Target, an MmcQ/YjbR family DNA-binding protein from a Chloroflexota bacterium: MPEFTHDPEMEPVLDNLMAGMPHVTKGKMFGYPGYKVNGKLAVGLFDVGLTAKVGAEKAQEVIGQPGVQAFEPMPGRVWKDWVHIVEDNLDDYAKHRALYEFAVQYVAENG

Starting nanobody, numbered sequentially along its chain: DVQLQASGGGSVQAGGSLRLSCVASQNLLDFTMIGWYRQVPGSQRERVALIRGGGEIYAGSVEGRFTISRDNAKNSIYLQMNNLKPEDSAVYYCRAANKDVYWGQGTQVTVSS

This is the structural model for those sequences.
Amino acid sequence: MPEFTHDPEMEPVLDNLMAGMPHVTKGKMFGYPGYKVNGKLAVGLFDVGLTAKVGAEKAQEVIGQPGVQAFEPMPGRVWKDWVHIVEDNLDDYAKHRALYEFAVQYVAENG
Amino acid sequence: DVQLQASGGGSVQAGGSLRLSCVASQNLLDFTMIGWYRQVPGSQRERVALIRGGGEIYAGSVEGRFTISRDNAKNSIYLQMNNLKPEDSAVYYCRAANKDVYWGQGTQVTVSS
């Protein structure tokens, strides 16, 4: 697997968003920061933004909303359970707090 | 250790153009992300345009009007800004990142109506 690339400035943004979130542990996947539930990644860094594992039904529901797009880490390979969150203004990542919370709950229940 | 020197800011009337330049003190290929951010006083910095693996990404508010480019031989990053609007007024910072993030000192762009 090729390594995921991430913007290192997004780590403090992610840390702030996940502060106080119950049941998460900060960790690394392939050397990149992320937040895990029961050892499995729920929210992490990717490219210029964040990823969240919300499951295929929720992903299908929210993809296309402002700042929320399909997660395609490799060309032609969409990870159906995930969304990619990209905002131009760092303050706007807080608008997606419900998705980060949903991802934590989803991974806790479904792995 | 890494220095970024931005220039090309100034005052212009709405509809006008400016070209920003940023010279890096080392090879641009040492960085995984290079580009431009801007900041209005009292707000956080906003991404304007970046070059990274996968190509170029632009803020929605500038797409179609701004063009980022680079000249690796000159260790330089450029931002061509066309059809400028008053809301584009900000301090523009060039930025380069690998595992660390480096910022230029900024250059003021002021667009009057």

All structures and binding effects described here came from prediction rather than measurement.

## Design 1: M33F

M33F in the binder's CDR1 was assessed first, and the predicted verdict was a gain. Methionine had packed only against target D7, whereas phenylalanine reached H6, D7, D47 and V48, suggesting that a broad ring suited the space between two target loops.

Binder Y37 also gained packing and a hydrogen bond with target E9. Three links disappeared: binder Q44's hydrogen bond to target D91, binder R47's backbone hydrogen bond with target D88, and binder R95's salt bridge to target E9. This became the working design.

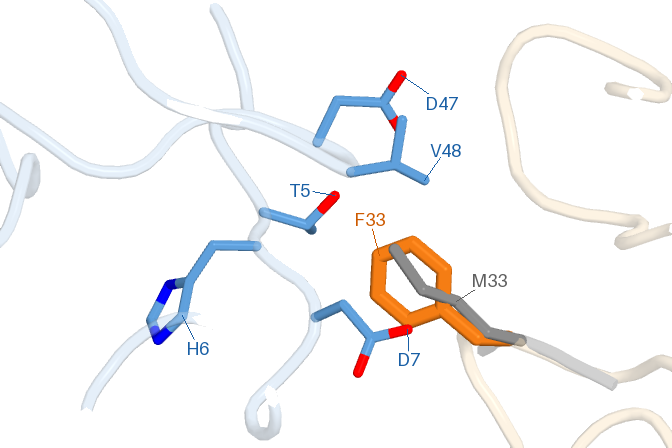
M33F beside target T5, H6, D7, D47 and V48, with the old side chain gray, the new one orange and target residues blue. In every panel, a dashed line is a polar contact in that particular model; the text follows the consensus of the predictions, so the two can differ.

## Design 2: F33I and R95Q

Binding was evaluated for F33I with R95Q, which together hurt it badly in the prediction. Binder F33 had spanned two target loops, and R95 in CDR3 had formed a salt bridge with target D7. With both ring and charge gone, no reliable pose emerged, and neither mutation could be blamed individually.

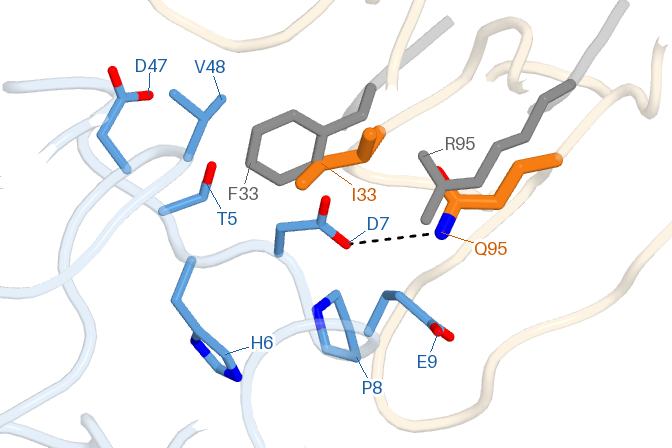
F33I and R95Q near target H6, D7, E9, D47 and V48.

## Design 3: R52K

R52K in the binder's CDR2 lowered predicted binding relative to the working design. Lysine kept arginine's salt bridge to target D47 and added packing on D47 and V48, so the contacts did not explain the decline. Arginine's broader charged group may have met the aspartate with better geometry.

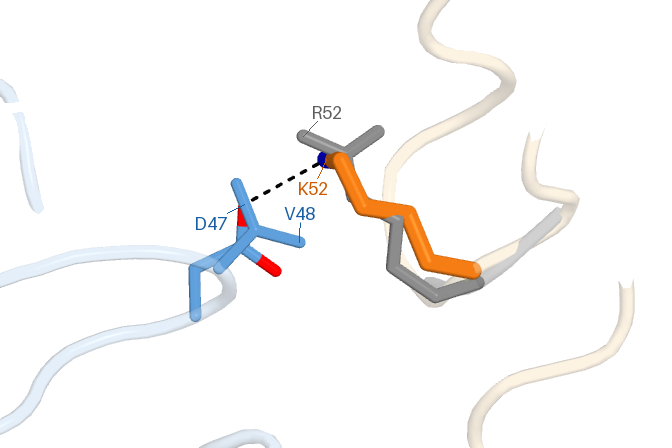
R52K beside target D47 and V48.

## Design 4: F33M and R52K

F33M and R52K were assessed together, and the computed verdict was a large loss. The pair replaced the ring lying against target H6, D7, D47 and V48 and altered D47's salt-bridge partner, leaving no dependable pose. R52K alone had cost less, suggesting that removing the ring added to the damage.

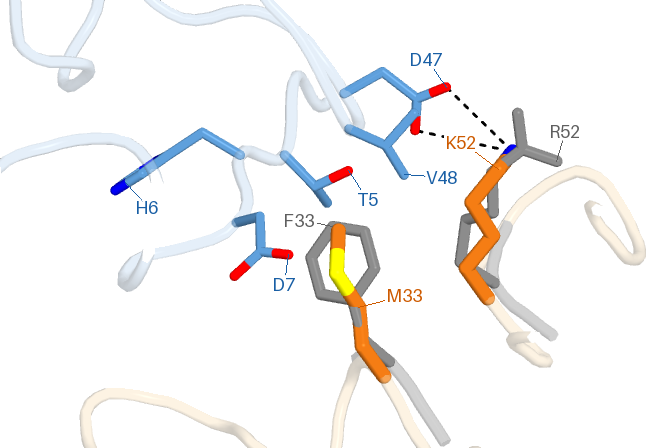
F33M and R52K near target H6, D7, D47 and V48.

## Design 5: R95T

Evaluation of R95T predicted much weaker binding. Short, neutral threonine could not reproduce the salt bridge from binder R95 to target D7, and the complex could no longer be modelled with confidence. This single mutation pointed to the arginine as an anchor.

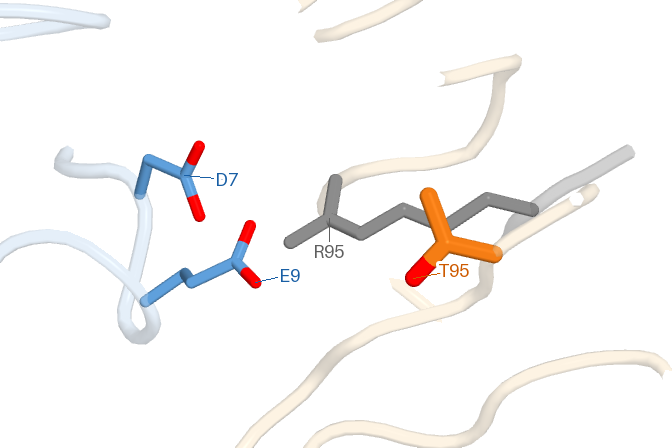
R95T near target D7 and E9.

## Design 6: T32H

T32H in the binder's CDR1 left predicted binding about level. Threonine had packed on target T5, while histidine made no lasting contact, and binder Q44 regained its hydrogen bond to target D91. Either these changes offset each other or neither mattered much. The working design kept T32.

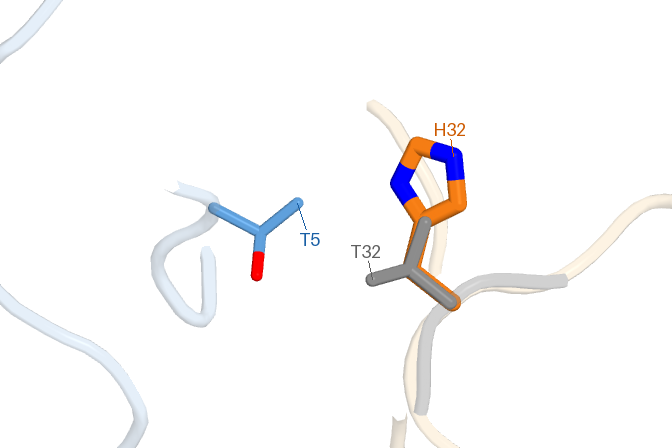
T32H near target T5.

## Design 7: F33L

For F33L, the predicted verdict was a steep loss. Leucine touched only target D7, giving up H6, D47 and V48, and binder Y37 lost its hold on target E9. Binder R47's backbone hydrogen bond with target D88 and binder R95's salt bridge to E9 returned, evidently without compensating. Hydrophobicity alone seemed insufficient at position 33, where the flat ring covered more surface.

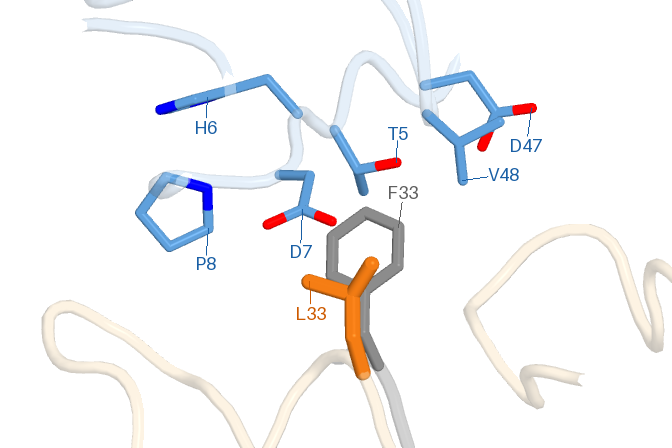
F33L beside target H6, D7, D47 and V48.

## Design 8: T32H and G54M

Binding was evaluated for T32H with G54M, and the pair was predicted to help. Binder position 32 again lost its contact with target T5. In CDR2, where glycine had made no stable contact, M54 laid a flexible, nonpolar side chain against target F46 and D47. Because T32H alone had been neutral, this added packing was the likely source of the gain. Both mutations entered the working design.

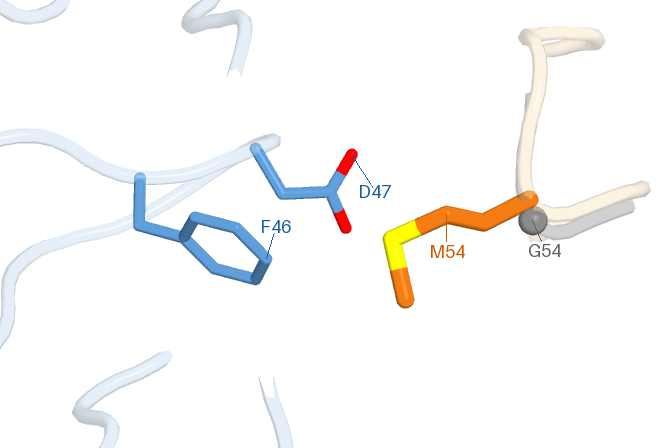
G54M beside target F46 and D47.

## Design 9: I57F and N98S

With I57F and N98S on the binder, computed binding fell. In CDR2, F57 packed on target V48 and V86, which isoleucine had only grazed, while CDR3 position 98 skimmed target P8 both before and after.

Binder R47 traded its salt bridge with target D88 for one with E9, plus a hydrogen bond to the backbone of target V48. The added contacts did not account for the loss, and the two mutations' effects could not be separated.

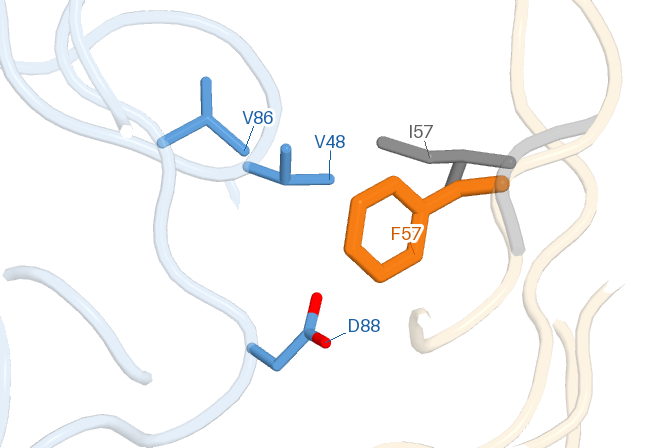
I57F near target V48, V86 and D88.

## Design 10: R95E

R95E was assessed next, with a severe loss as the predicted verdict. It replaced the binder's positive partner for target D7 with a negative charge, and no trustworthy pose was found. Repulsion from target D7 and E9 was plausible, although the threonine result suggested that losing arginine was damaging enough.

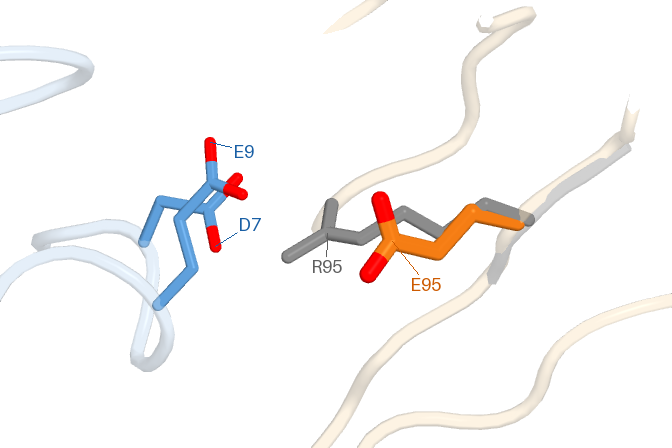
R95E laid onto the earlier design's pose, near target D7 and E9.

## Design 11: R95N and A97Y

Evaluation of R95N with A97Y, both in CDR3, predicted far poorer binding. Binder R95 had paired with target D7, and the small A97 had rested against target P8. The variant had no well-defined pose. Losing arginine could have explained this by itself, so the design said little about whether tyrosine fitted at position 97.

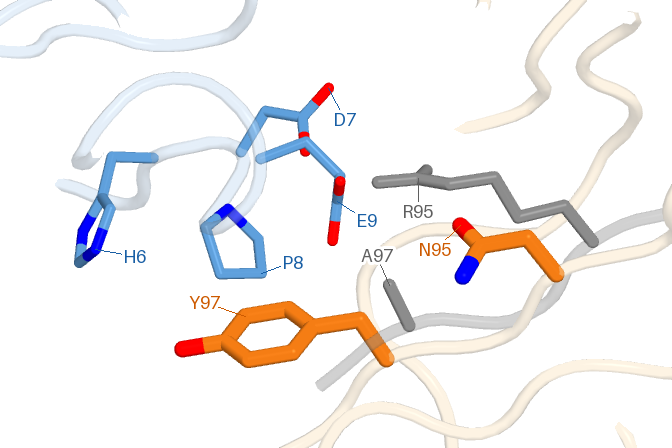
A97Y and R95N near target H6, D7, P8 and E9.

## Design 12: A59L

A59L in the binder's CDR2 raised predicted binding above the working design. Both alanine and leucine packed on target D88, but the larger leucine may have covered that loop more fully without bringing a charge to it. The gain came even though binder R47 lost its salt bridge to D88. L59 was carried forward.

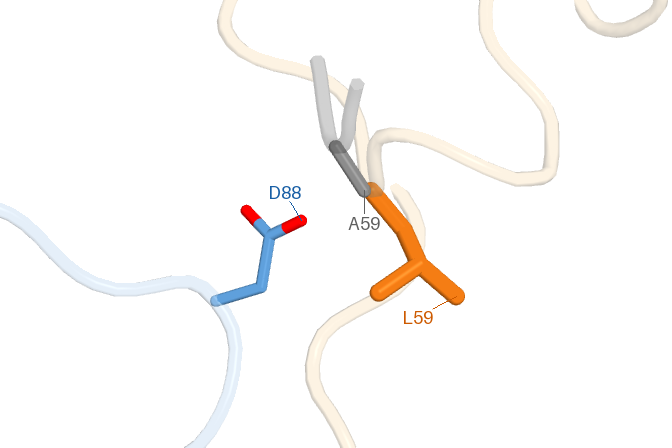
A59L beside target D88.

## Design 13: L50H

For L50H in CDR2, the computed verdict was a large loss. Binder L50 had only brushed target D7 and V48, and histidine made no persistent contact. So small a change in contacts did not explain the drop. A polar ring may have fitted poorly among the binder's neighboring side chains.

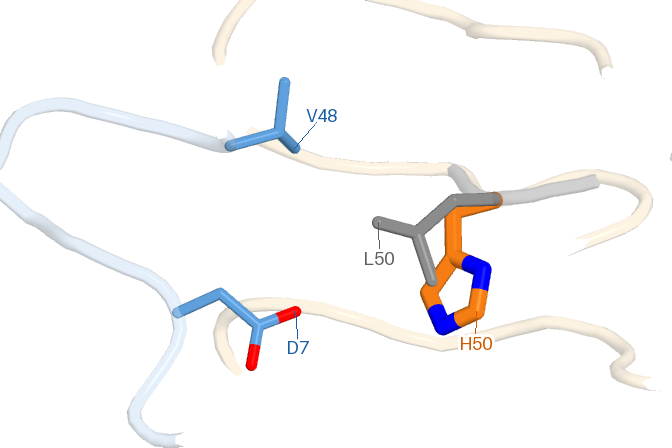
L50H near target D7 and V48.

## Design 14: R52E and V101Y

Binding was evaluated for R52E with V101Y, which were predicted to weaken it greatly. Binder R52 had packed against target D47 and formed a salt bridge with it, while V101 in CDR3 had packed on target P8. No convincing pose remained. Placing glutamate opposite aspartate was a likely cause, but the bulky tyrosine could also have contributed.

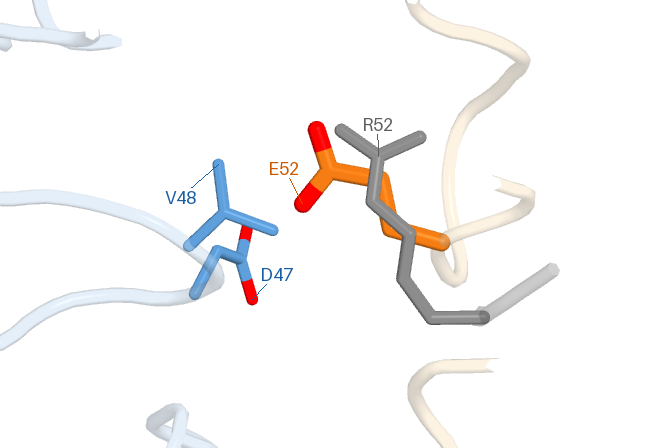
R52E near target D47 and V48.

## Design 15: D100E

D100E in the binder's CDR3 left modelled binding essentially flat. Neither aspartate nor the slightly longer glutamate held a contact with the target, consistent with a conservative change outside the interface. The working design retained D100.

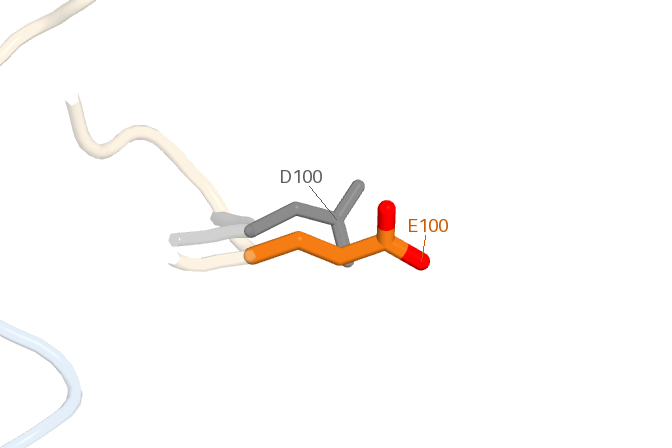
D100E, with no target residue close enough to be drawn.

## Design 16: L50V

The predicted verdict on L50V was neutral. Like histidine, valine lost binder L50's glancing contacts with target D7 and V48, but here at no evident cost. Those contacts therefore seemed dispensable, and a compact, nonpolar side chain seemed to matter more. The working design kept leucine.

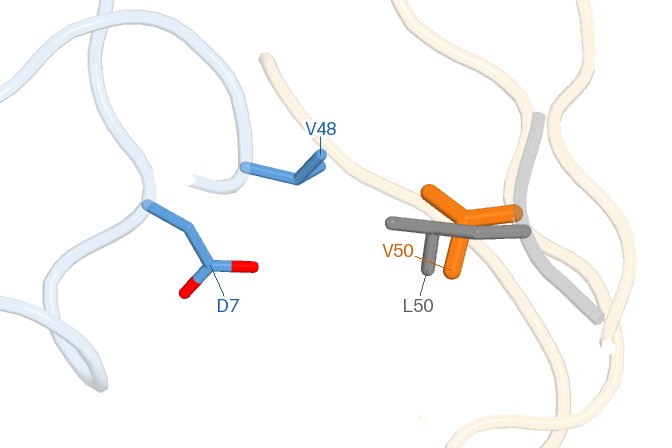
L50V near target D7 and V48.

## Design 17: L59E

Evaluation of L59E predicted weaker binding. Glutamate still packed on target D88, as binder L59 had, but it brought two negative charges close together. Repulsion probably made the same contact less favorable.

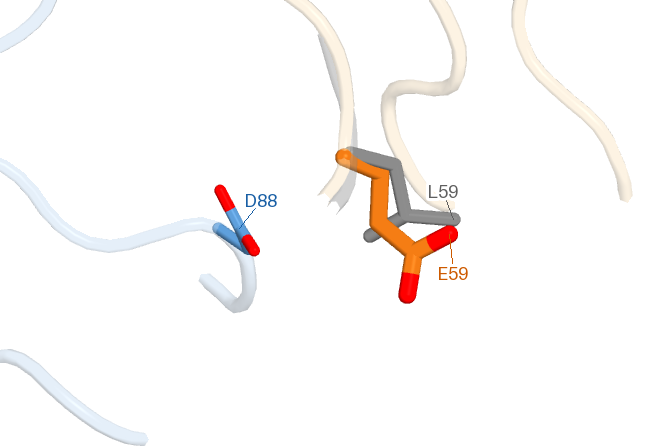
L59E beside target D88.

## Design 18: I34V and D100E

With I34V and D100E on the binder, computed binding stayed roughly unchanged. Neither CDR1 position 34 nor CDR3 position 100 engaged the target consistently, before or after mutation. These conservative swaps appeared to be tolerated, but neither was kept.

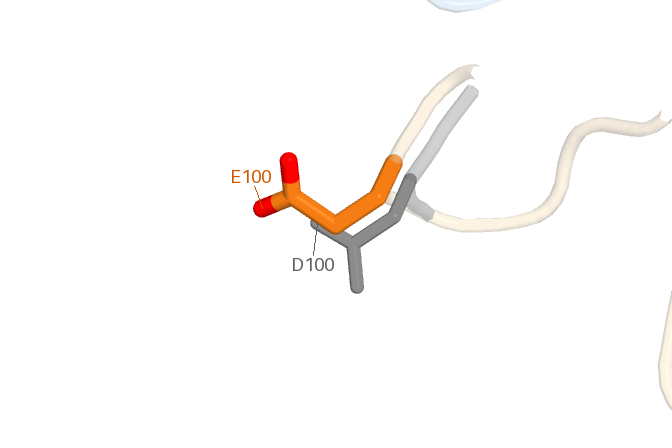
D100E, with no target residue near enough to appear.

## Design 19: F33M

F33M was assessed on its own, and the predicted verdict was a loss. Methionine retained packing on target H6, D7 and D47 but lost V48, while binder R95 regained its salt bridge to target E9. The long side chain seemed to replace the ring only in part, and the extra salt bridge did not make up the difference.

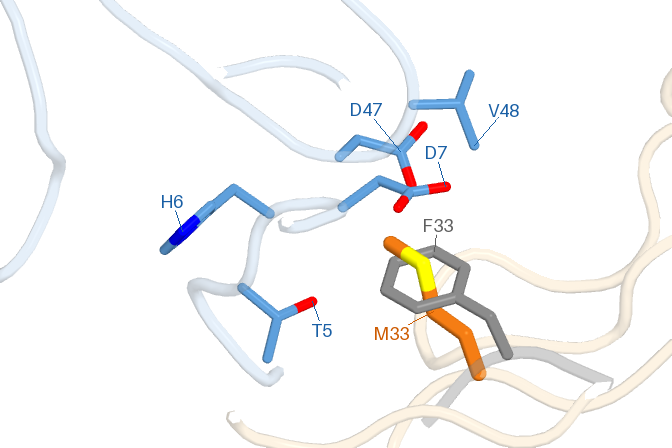
F33M beside target H6, D7, D47 and V48.

## What the predictions favored

Design 12 was the best overall, carrying T32H, M33F, G54M and A59L. It had a confidently modelled interface and far better predicted binding than the starting nanobody.

Its sequence: DVQLQASGGGSVQAGGSLRLSCVASQNLLDFHFIGWYRQVPGSQRERVALIRGMGEIYLGSVEGRFTISRDNAKNSIYLQMNNLKPEDSAVYYCRAANKDVYWGQGTQVTVSS

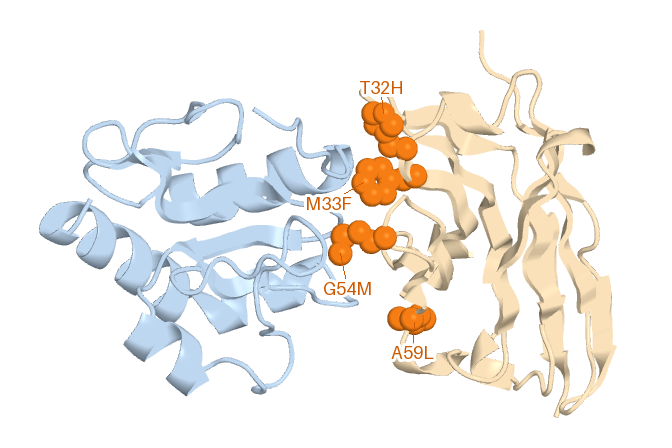
The final complex, with the target pale blue, the binder pale orange and side chains that differ from the start as orange spheres.

Against this acidic, loop-rich surface, the predictions favored arginines at binder positions 95 and 52, paired with target D7 and D47. Every design lacking R95 lost its reliable pose, and even lysine fell short at 52. At position 33 they favored phenylalanine, whose ring spanned target H6, D7, D47 and V48 more fully than methionine or leucine.

Around that core, they favored nonpolar packing from binder M54 on target F46 and D47, and from binder L59 on target D88. In the final model, binder Y37 hydrogen-bonded to target E9, and binder G60 made a backbone hydrogen bond to target D88. Binder R47 packed on target V48, and binder A97 and V101 on target P8, though none of these supporting positions was tested alone. Binder H32 touched target T5 in that model, but the contact was inconsistent and the mutation neutral by itself.

The predictions argued against acidic side chains facing the target's aspartates, against trading the ring at 33 for an aliphatic side chain, and against histidine at 50, where leucine or valine served. Extra contacts alone did not ensure better predicted binding. The favored arrangement was two arginines and a central aromatic ring, flanked by uncharged packing.